Researcher: The target is an ABM domain-containing protein from Clostridia: MITILAFMKALPGKENELAEVCALLANEVKVNEKGNFMYKVHVAAADPSEFILVEKYEDEQALEIHRNTAYLKEAKVKFQTLLAVPLQLKFLNELE

The starting antibody Fv, numbered sequentially along each chain, is: VH: QVQLVQSGSEVKKPGASVTVSCKASGYTSDYNFMHWVRQAPGQGLEWIGWIDDFFDMKNYGQKFEDRVSMTRETSISTAYMELRSLRSDDTAVYYCLTQRFYFDDFPDYWGQGTLVTVSS VL: DIQMTQSPSTLSASVGDRVTITCRASQTINSYLAWYQQKPGKAPNILIYKADKLENGVPARFSGGGSGTEFTLTISGLQPDDFATYYCQQYNILPLTFGQGTKVEIK

Structure prediction before any mutation:
Amino acid sequence: MITILAFMKALPGKENELAEVCALLANEVKVNEKGNFMYKVHVAAADPSEFILVEKYEDEQALEIHRNTAYLKEAKVKFQTLLAVPLQLKFLNELE
Amino acid sequence: QVQLVQSGSEVKKPGASVTVSCKASGYTSDYNFMHWVRQAPGQGLEWIGWIDDFFDMKNYGQKFEDRVSMTRETSISTAYMELRSLRSDDTAVYYCLTQRFYFDDFPDYWGQGTLVTVSS
Amino acid sequence: DIQMTQSPSTLSASVGDRVTITCRASQTINSYLAWYQQKPGKAPNILIYKADKLENGVPARFSGGGSGTEFTLTISGLQPDDFATYYCQQYNILPLTFGQGTKVEIK
């Protein structure tokens, strides 16, 4: 089980558009990726520009499938004009 | 701990190209992007651009957009920056760096720097 | 782009002095500001992140303050190892931008 936190920060005035792109992306993952067990978009309670995406994958192969999807490629193009800073990842080991 | 080790210094003529490499070692799975900055002799720091090795995203500073290319070779944990059509005012120390700044975890790692000298 | 302006450009001080360096941003960067120390021939070393948080291993005589557009780095009780050039850097919005530097020289 691979858990990833993806940290995103919207450019000023792009918060709603980033949220929309992430919601559409999350729906595509839910429908198409059997190896994904969680893909949930969150906004920071104190800062509407800060987003955290919580992702869970069965294994490295499931993550590689996600990385190569057409809808992620499309989302990445939109991120280029929506994000204030580079997207940052943190990999976690889930405790039993 | 992450360590960033850059390629050695270079001397180039105007009009040439240079490629600087930056190899990461240690715990690298959380370091999905690399910034490049430069510092001309006696001057401050200037951002060149960044590349993400997980999503293959990149962005270059407007000043460099038509002359710079950034790539990564994930299998050997190495980032590359190529600067083309070199001019004498490109003489600088070039640094790779990675920063993480979400949560209370702010590891900040810099390469040792690569001096590129452009002289006729 | 967010412009970062440091003052002073150079200051002379003695061991034991309290020195303050200021950094002004051309627009709000909230608290997304780092302070770096750089010695000749070496890469910058981070001192402070998030405007006021001390990086692990950095001596407690270094402190940061401010938010929005106005920031300070203070060295309380200057030591011989502290004679260096200091940079502020914003990381709120790309491109990353740096102040022009403040050289702290021995008096």

Modeller: All structures here are computed, and the binding outcomes are judged from those models rather than measured.

Researcher: Indicate whether heavy-chain H:phenylalanine 54 to tyrosine, with H:arginine 100 to proline, raises, lowers or preserves binding.

Modeller: It preserves predicted binding, and the starting design remains the template. In CDR-H2, H:Tyr54 still packs against target Arg67 and Leu89 but loses Leu63, Phe91 and a backbone hydrogen bond. In CDR-H3, proline removes a positive charge near target Lys90, so a loss and a gain may cancel.

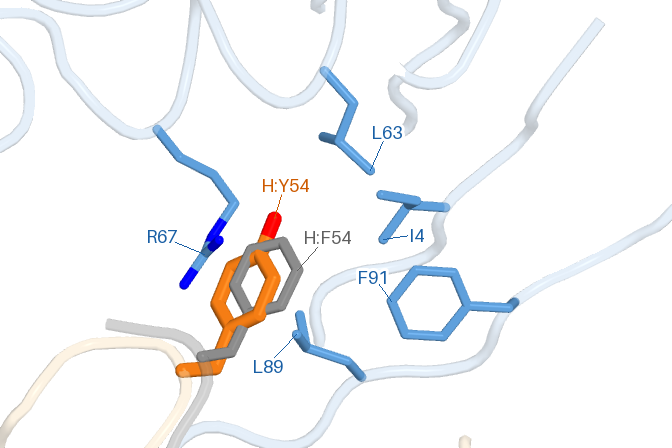
H:Phe54 to tyrosine near target Leu63, Arg67, Leu89 and Phe91, with the old side chain gray, the new one orange and the target blue. Throughout, dashed lines are the polar contacts of just the one model drawn; only those that persist from model to model count as bonds in the text.

Researcher: How does H:aspartate 105 to glutamine, with light-chain L:tyrosine 91 to tryptophan, affect recognition?

Modeller: Predicted recognition suffers. Neither H:105 residue makes steady contact, and either L:91 ring only grazes target Val85. Elsewhere H:Phe54 loses target Phe91, but the contacts offer no clear explanation.

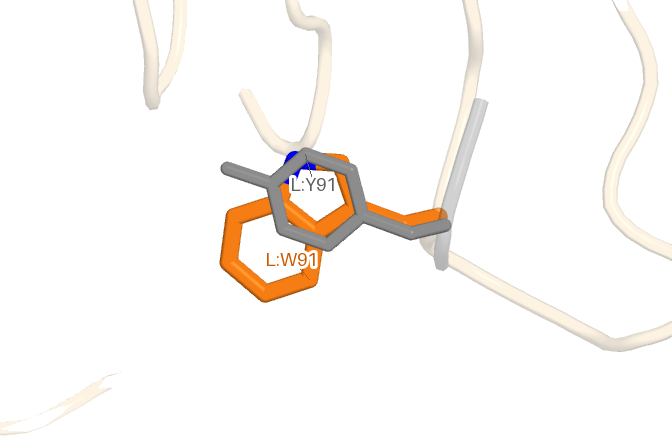
L:Tyr91 to tryptophan, with no target residue close enough to draw.

Researcher: True or false: H:phenylalanine 54 to proline, with L:tyrosine 32 to isoleucine, changes binding very little.

Modeller: False; modelled binding deteriorates. H:Pro54 keeps only target Leu89 from the ring's broad patch. In CDR-L1, isoleucine cannot replace tyrosine's hydrogen bond to target Glu50 and scarcely reaches Lys9. Either loss could be responsible.

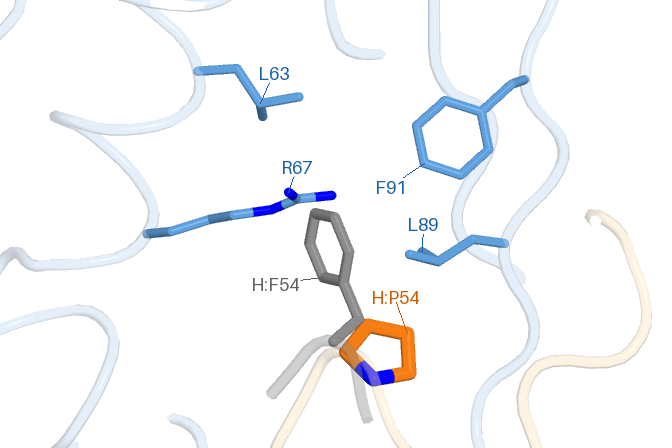
H:Phe54 to proline beside target Leu63, Arg67, Leu89 and Phe91.

Researcher: Claim: the H:tyrosine 31 to glutamine variant and the template bind about equally. True or false?

Modeller: False; the variant is predicted to bind better and becomes the template. This CDR-H1 tyrosine has no steady contact, whereas glutamine packs against target Gln88 and Leu89 and hydrogen-bonds to the Leu89 backbone. Its flexible amide probably suits that strand. H:Tyr102 also gains contacts, including a hydrogen bond to the target Lys9 backbone.

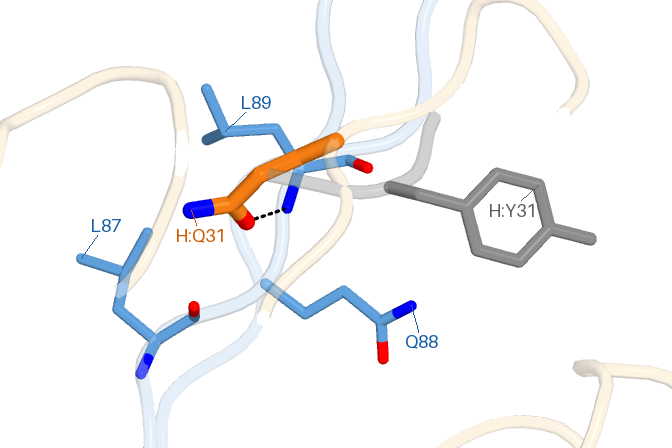
H:Tyr31 to glutamine beside target Leu87, Gln88 and Leu89.

Researcher: Should I expect H:leucine in place of tyrosine 102 to leave binding intact, or change it?

Modeller: Change it for the worse, in the prediction. H:Tyr102, in CDR-H3, packs against target Phe7, Met8, Val85 and Gln88 and hydrogen-bonds to the backbone of Lys9 and Pro86. Leucine retains much of the packing but has no hydroxyl, and losing those bonds probably hurts.

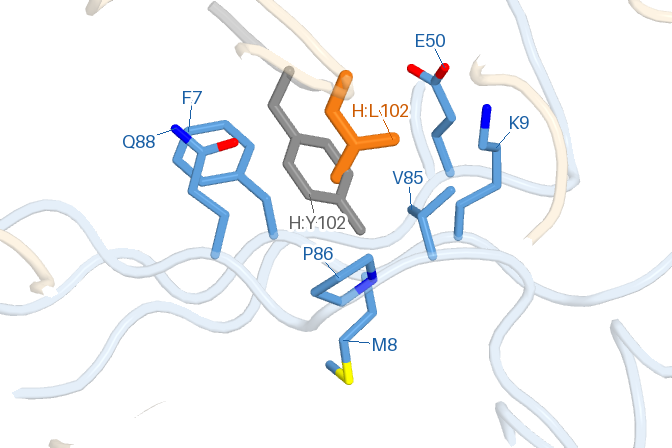
H:Tyr102 to leucine among target Phe7, Met8, Lys9, Val85, Pro86 and Gln88.

Researcher: Does H:phenylalanine 101 to aspartate, with H:tyrosine 102 to leucine, raise, lower or preserve binding?

Modeller: It lowers predicted binding. H:Phe101 covers target Val85 and Pro86, a nonpolar surface ill suited to aspartate, which only brushes Gln88. H:Leu102 is unfavorable alone, so aspartate's share is uncertain.

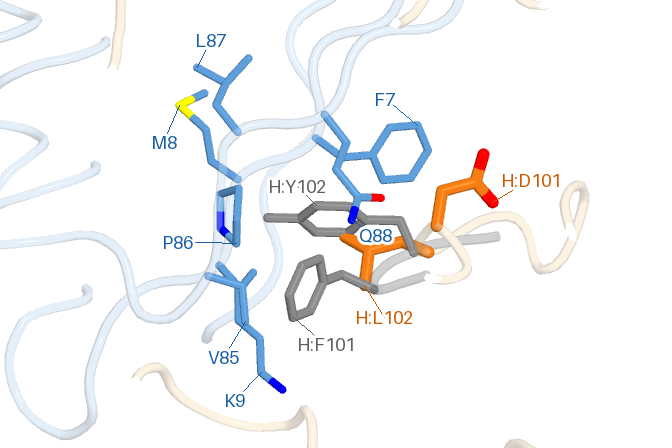
H:Phe101 to aspartate and H:Tyr102 to leucine near target Phe7, Val85, Pro86 and Gln88.

Researcher: Help me understand the effect of H:aspartate 52 to asparagine on recognition.

Modeller: Predicted recognition suffers greatly. This CDR-H2 aspartate has no steady target contact, and asparagine merely grazes target Leu87. The contacts do not explain it; perhaps the carboxylate supports the loop's shape.

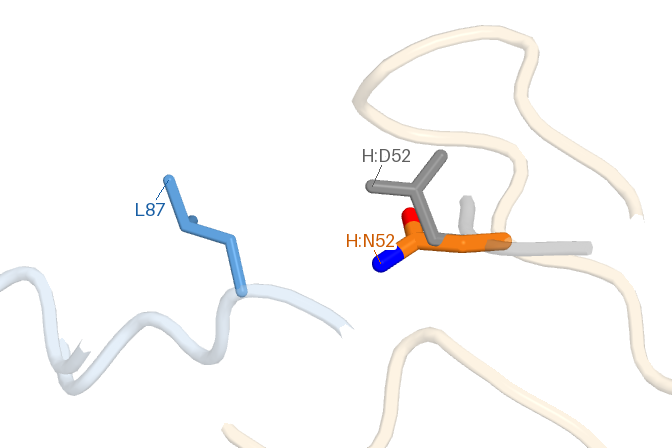
H:Asp52 to asparagine near target Leu87.

Researcher: True or false: H:phenylalanine 33 to asparagine, with L:leucine 94 to methionine, changes binding very little.

Modeller: False; computed binding improves, and both changes enter the template. H:Asn33, in CDR-H1, trades packing on target Gln88 for glancing contacts along residues 86 to 88. L:Met94, in CDR-L3, keeps leucine's packing on target Val85 and Pro86 and its backbone bond to Ala84. The backbones of H:Gln99 and H:Phe101 gain hydrogen bonds to Gln88. Removing the ring may let CDR-H3 settle closer, but neither change is isolated.

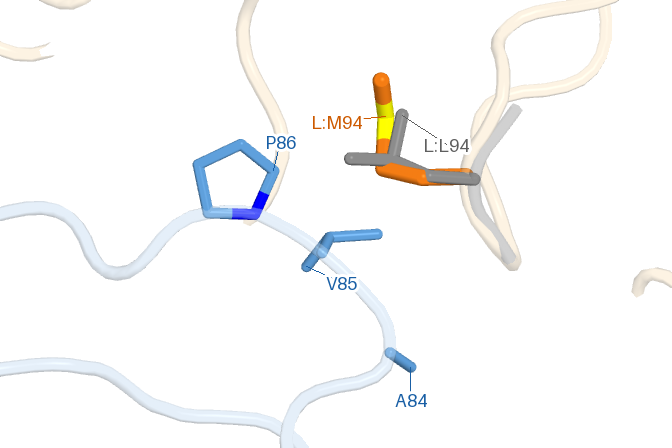
L:Leu94 to methionine beside target Ala84, Val85 and Pro86.

Researcher: Claim: on this template, H:tyrosine 102 to leucine leaves binding about equal. True or false?

Modeller: False; the variant is predicted to bind worse. Tyrosine now spans target residues 7 to 9 and 85 to 88. Leucine packs only against the former stretch, and a backbone bond to Gln88 apparently cannot replace tyrosine's hydrogen bonds.

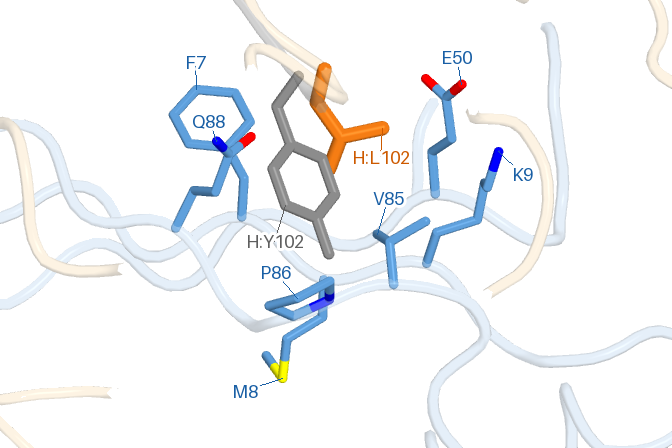
H:Tyr102 to leucine among target Phe7, Met8, Lys9, Val85, Pro86 and Gln88.

Researcher: Should I expect H:phenylalanine 106 to serine to leave binding intact?

Modeller: No, modelled binding becomes far worse. Serine loses the ring's packing on target Gln88. The bonds from H:Gln99 and H:Phe101 to Gln88 also disappear, and H:Tyr102 leaves target Phe7, suggesting that H:Phe106 braces CDR-H3.

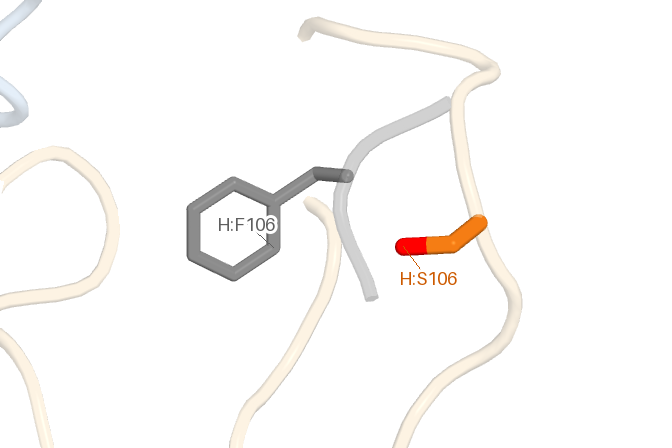
H:Phe106 to serine, with the old binder laid onto the new pose and no target residue close enough to draw.

Researcher: Indicate whether H:methionine 57 to leucine, with H:tyrosine 102 to leucine, raises, lowers or preserves binding.

Modeller: It sharply lowers predicted binding. H:Leu102 again lacks tyrosine's hydrogen bonds, while H:57, in CDR-H2, shifts from Lys76 to Gln80 on a target helix. The drop exceeds that for H:Leu102 alone, hinting that unbranched methionine fits better here.

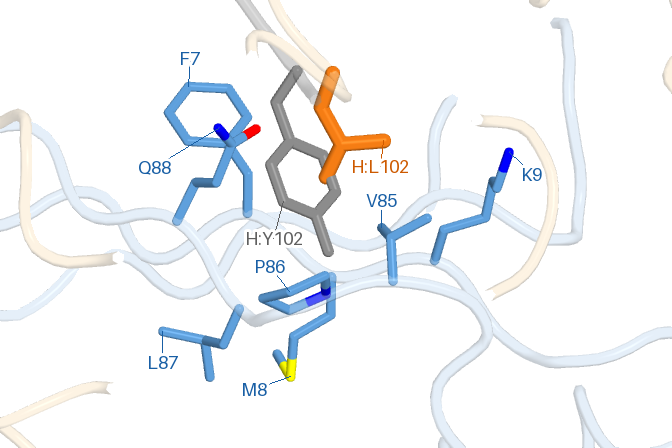
H:Tyr102 to leucine beside target Phe7, Met8, Lys9, Val85 and Gln88.

Researcher: What does H:aspartate 52 to asparagine, with H:methionine 57 to leucine, do to recognition?

Modeller: Recognition suffers badly in the model. H:Leu57 keeps methionine's contact with target Lys76, and H:Asn52 hardly reaches Leu87. H:Gln99 loses its bond to target Gln88 and H:Phe101 its packing there, so the damage may be indirect.

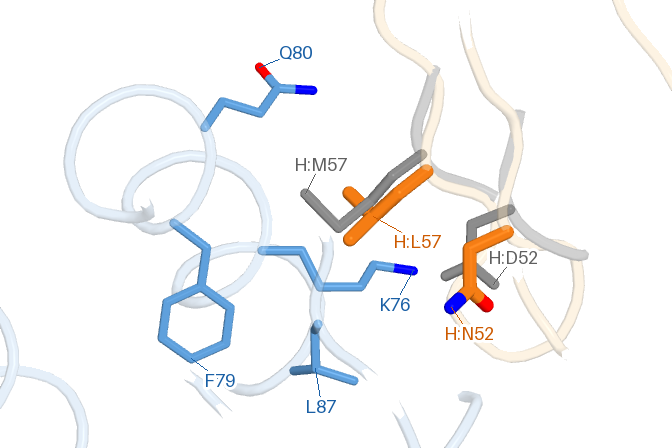
H:Asp52 to asparagine and H:Met57 to leucine near target Lys76, Phe79, Gln80 and Leu87.

Researcher: True or false: H:methionine 57 to leucine, with H:phenylalanine 103 to proline, changes binding very little.

Modeller: False; predicted binding deteriorates. H:Leu57 moves from target Lys76 to Gln80. In CDR-H3, proline gives up the ring's packing on target Phe7 and Lys90, and H:Tyr102 loses its bond to Pro86. New packing by H:Phe106 does not seem to compensate.

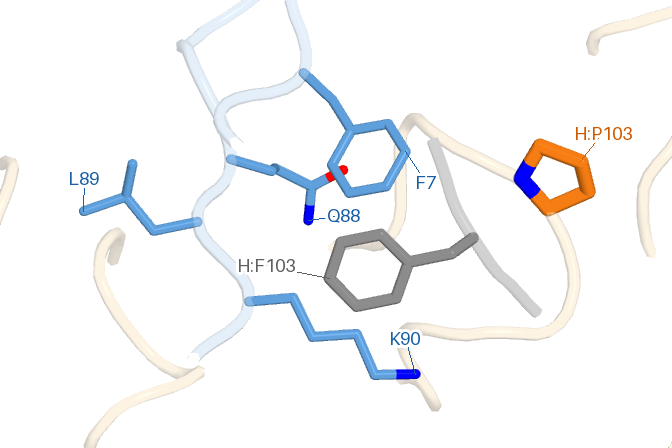
H:Phe103 to proline near target Phe7, Gln88, Leu89 and Lys90.

Researcher: Claim: H:aspartate 52 to asparagine alone binds about as well as the current template. True or false?

Modeller: False; its predicted binding is worse, though the drop is smaller than on the earlier template. Asparagine again just grazes target Leu87, leaving the cause unexplained.

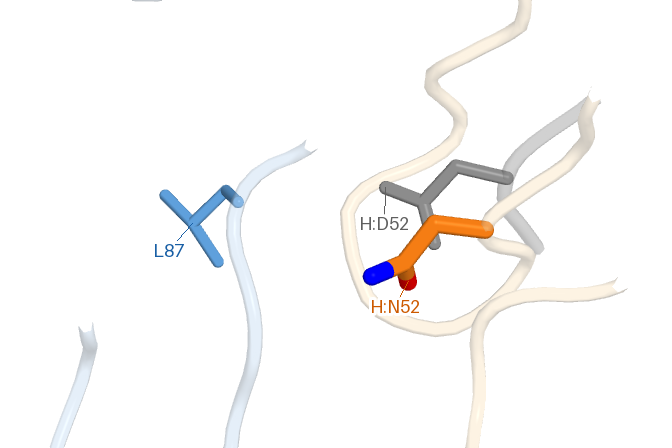
H:Asp52 to asparagine beside target Leu87.

Researcher: Should I expect H:arginine 100 to threonine, with H:tyrosine 102 to leucine, to change binding?

Modeller: Yes, for the worse, as modelled. Threonine hydrogen-bonds to target Gln88, which arginine only brushes. However, H:Leu102 packs against just Phe7 and Lys90, and the template's salt bridge from H:Asp105 to Lys90 disappears. The new bond apparently cannot offset these losses.

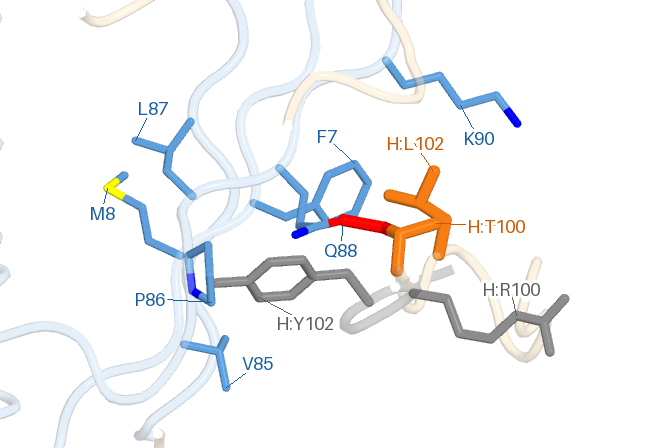
H:Arg100 to threonine and H:Tyr102 to leucine near target Phe7, Pro86, Gln88 and Lys90.

Researcher: Does H:aspartate 52 to asparagine, with H:aspartate 105 to glutamate, raise, lower or preserve binding?

Modeller: It greatly lowers computed binding. H:Asn52 still barely meets target Leu87. H:Glu105 keeps the charge but loses the salt bridge to target Lys90, and H:Phe106 leaves Gln88. The fall exceeds that for H:Asn52 alone on this template, so side-chain length may matter at H:105.

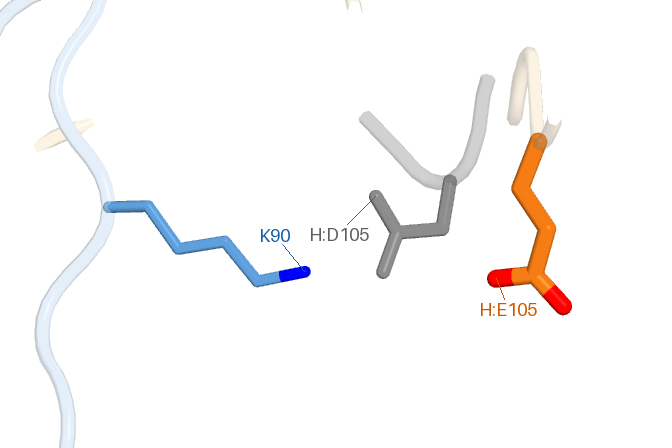
H:Asp105 to glutamate near target Lys90.

Researcher: How does H:lysine 58 to threonine, with H:tyrosine 102 to leucine, affect recognition?

Modeller: Predicted recognition suffers. Either H:58 residue, in CDR-H2, only skims target Gln80. H:Leu102 again lacks the bonds to target Lys9 and Pro86, which could account for the result.

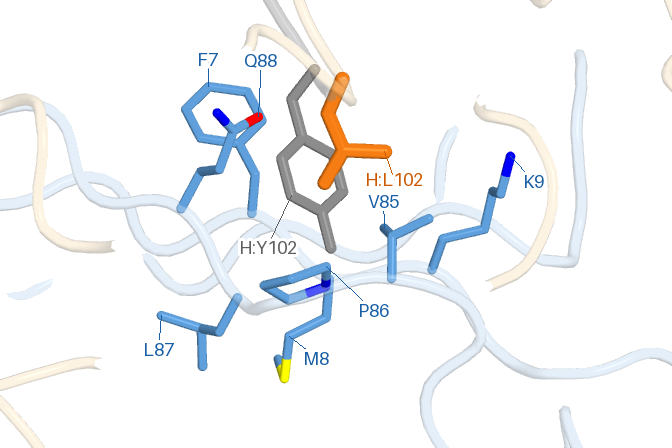
H:Tyr102 to leucine near target Phe7, Met8, Lys9, Pro86 and Gln88.

Researcher: Which design is best overall?

Modeller: The one carrying H:tyrosine 31 to glutamine, H:phenylalanine 33 to asparagine and L:leucine 94 to methionine. It is predicted to bind far better than the start, with a confidently modelled interface: VH: QVQLVQSGSEVKKPGASVTVSCKASGYTSDQNNMHWVRQAPGQGLEWIGWIDDFFDMKNYGQKFEDRVSMTRETSISTAYMELRSLRSDDTAVYYCLTQRFYFDDFPDYWGQGTLVTVSS VL: DIQMTQSPSTLSASVGDRVTITCRASQTINSYLAWYQQKPGKAPNILIYKADKLENGVPARFSGGGSGTEFTLTISGLQPDDFATYYCQQYNIMPLTFGQGTKVEIK

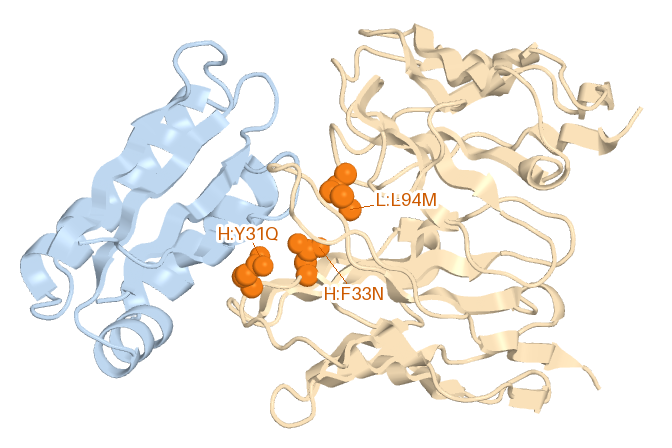
The final complex, with the target pale blue, the binder pale orange and side chains that differ from the start as orange spheres.

Researcher: What does this target want from a binder?

Modeller: The predictions favor an aromatic CDR-H3 across target residues 7 to 9 and 85 to 90. H:Tyr102 supplies both a ring and hydrogen bonds to the target backbone. H:Phe101, H:Phe103 and H:Phe106 add packing, backbone bonds hold target Gln88, and H:Asp105 pairs with Lys90.

Around that core, H:Phe54, H:Phe55 and H:Met57 provide nonpolar side chains against the target's helices and neighboring strand. H:Trp50 covers target Pro86, as does L:Met94, while L:Tyr32 and L:Asn92 hydrogen-bond to target Glu50 and Lys9. Smaller polar residues appear to suit H:31 and H:33, although H:Gln31 is not among the final model's steady contacts and H:Asn33 is never tested alone.

The predictions argue against leucine at H:102, serine at H:106 and probably leucine at H:57. They also favor keeping H:Asp52, even though it makes no steady contact with the target.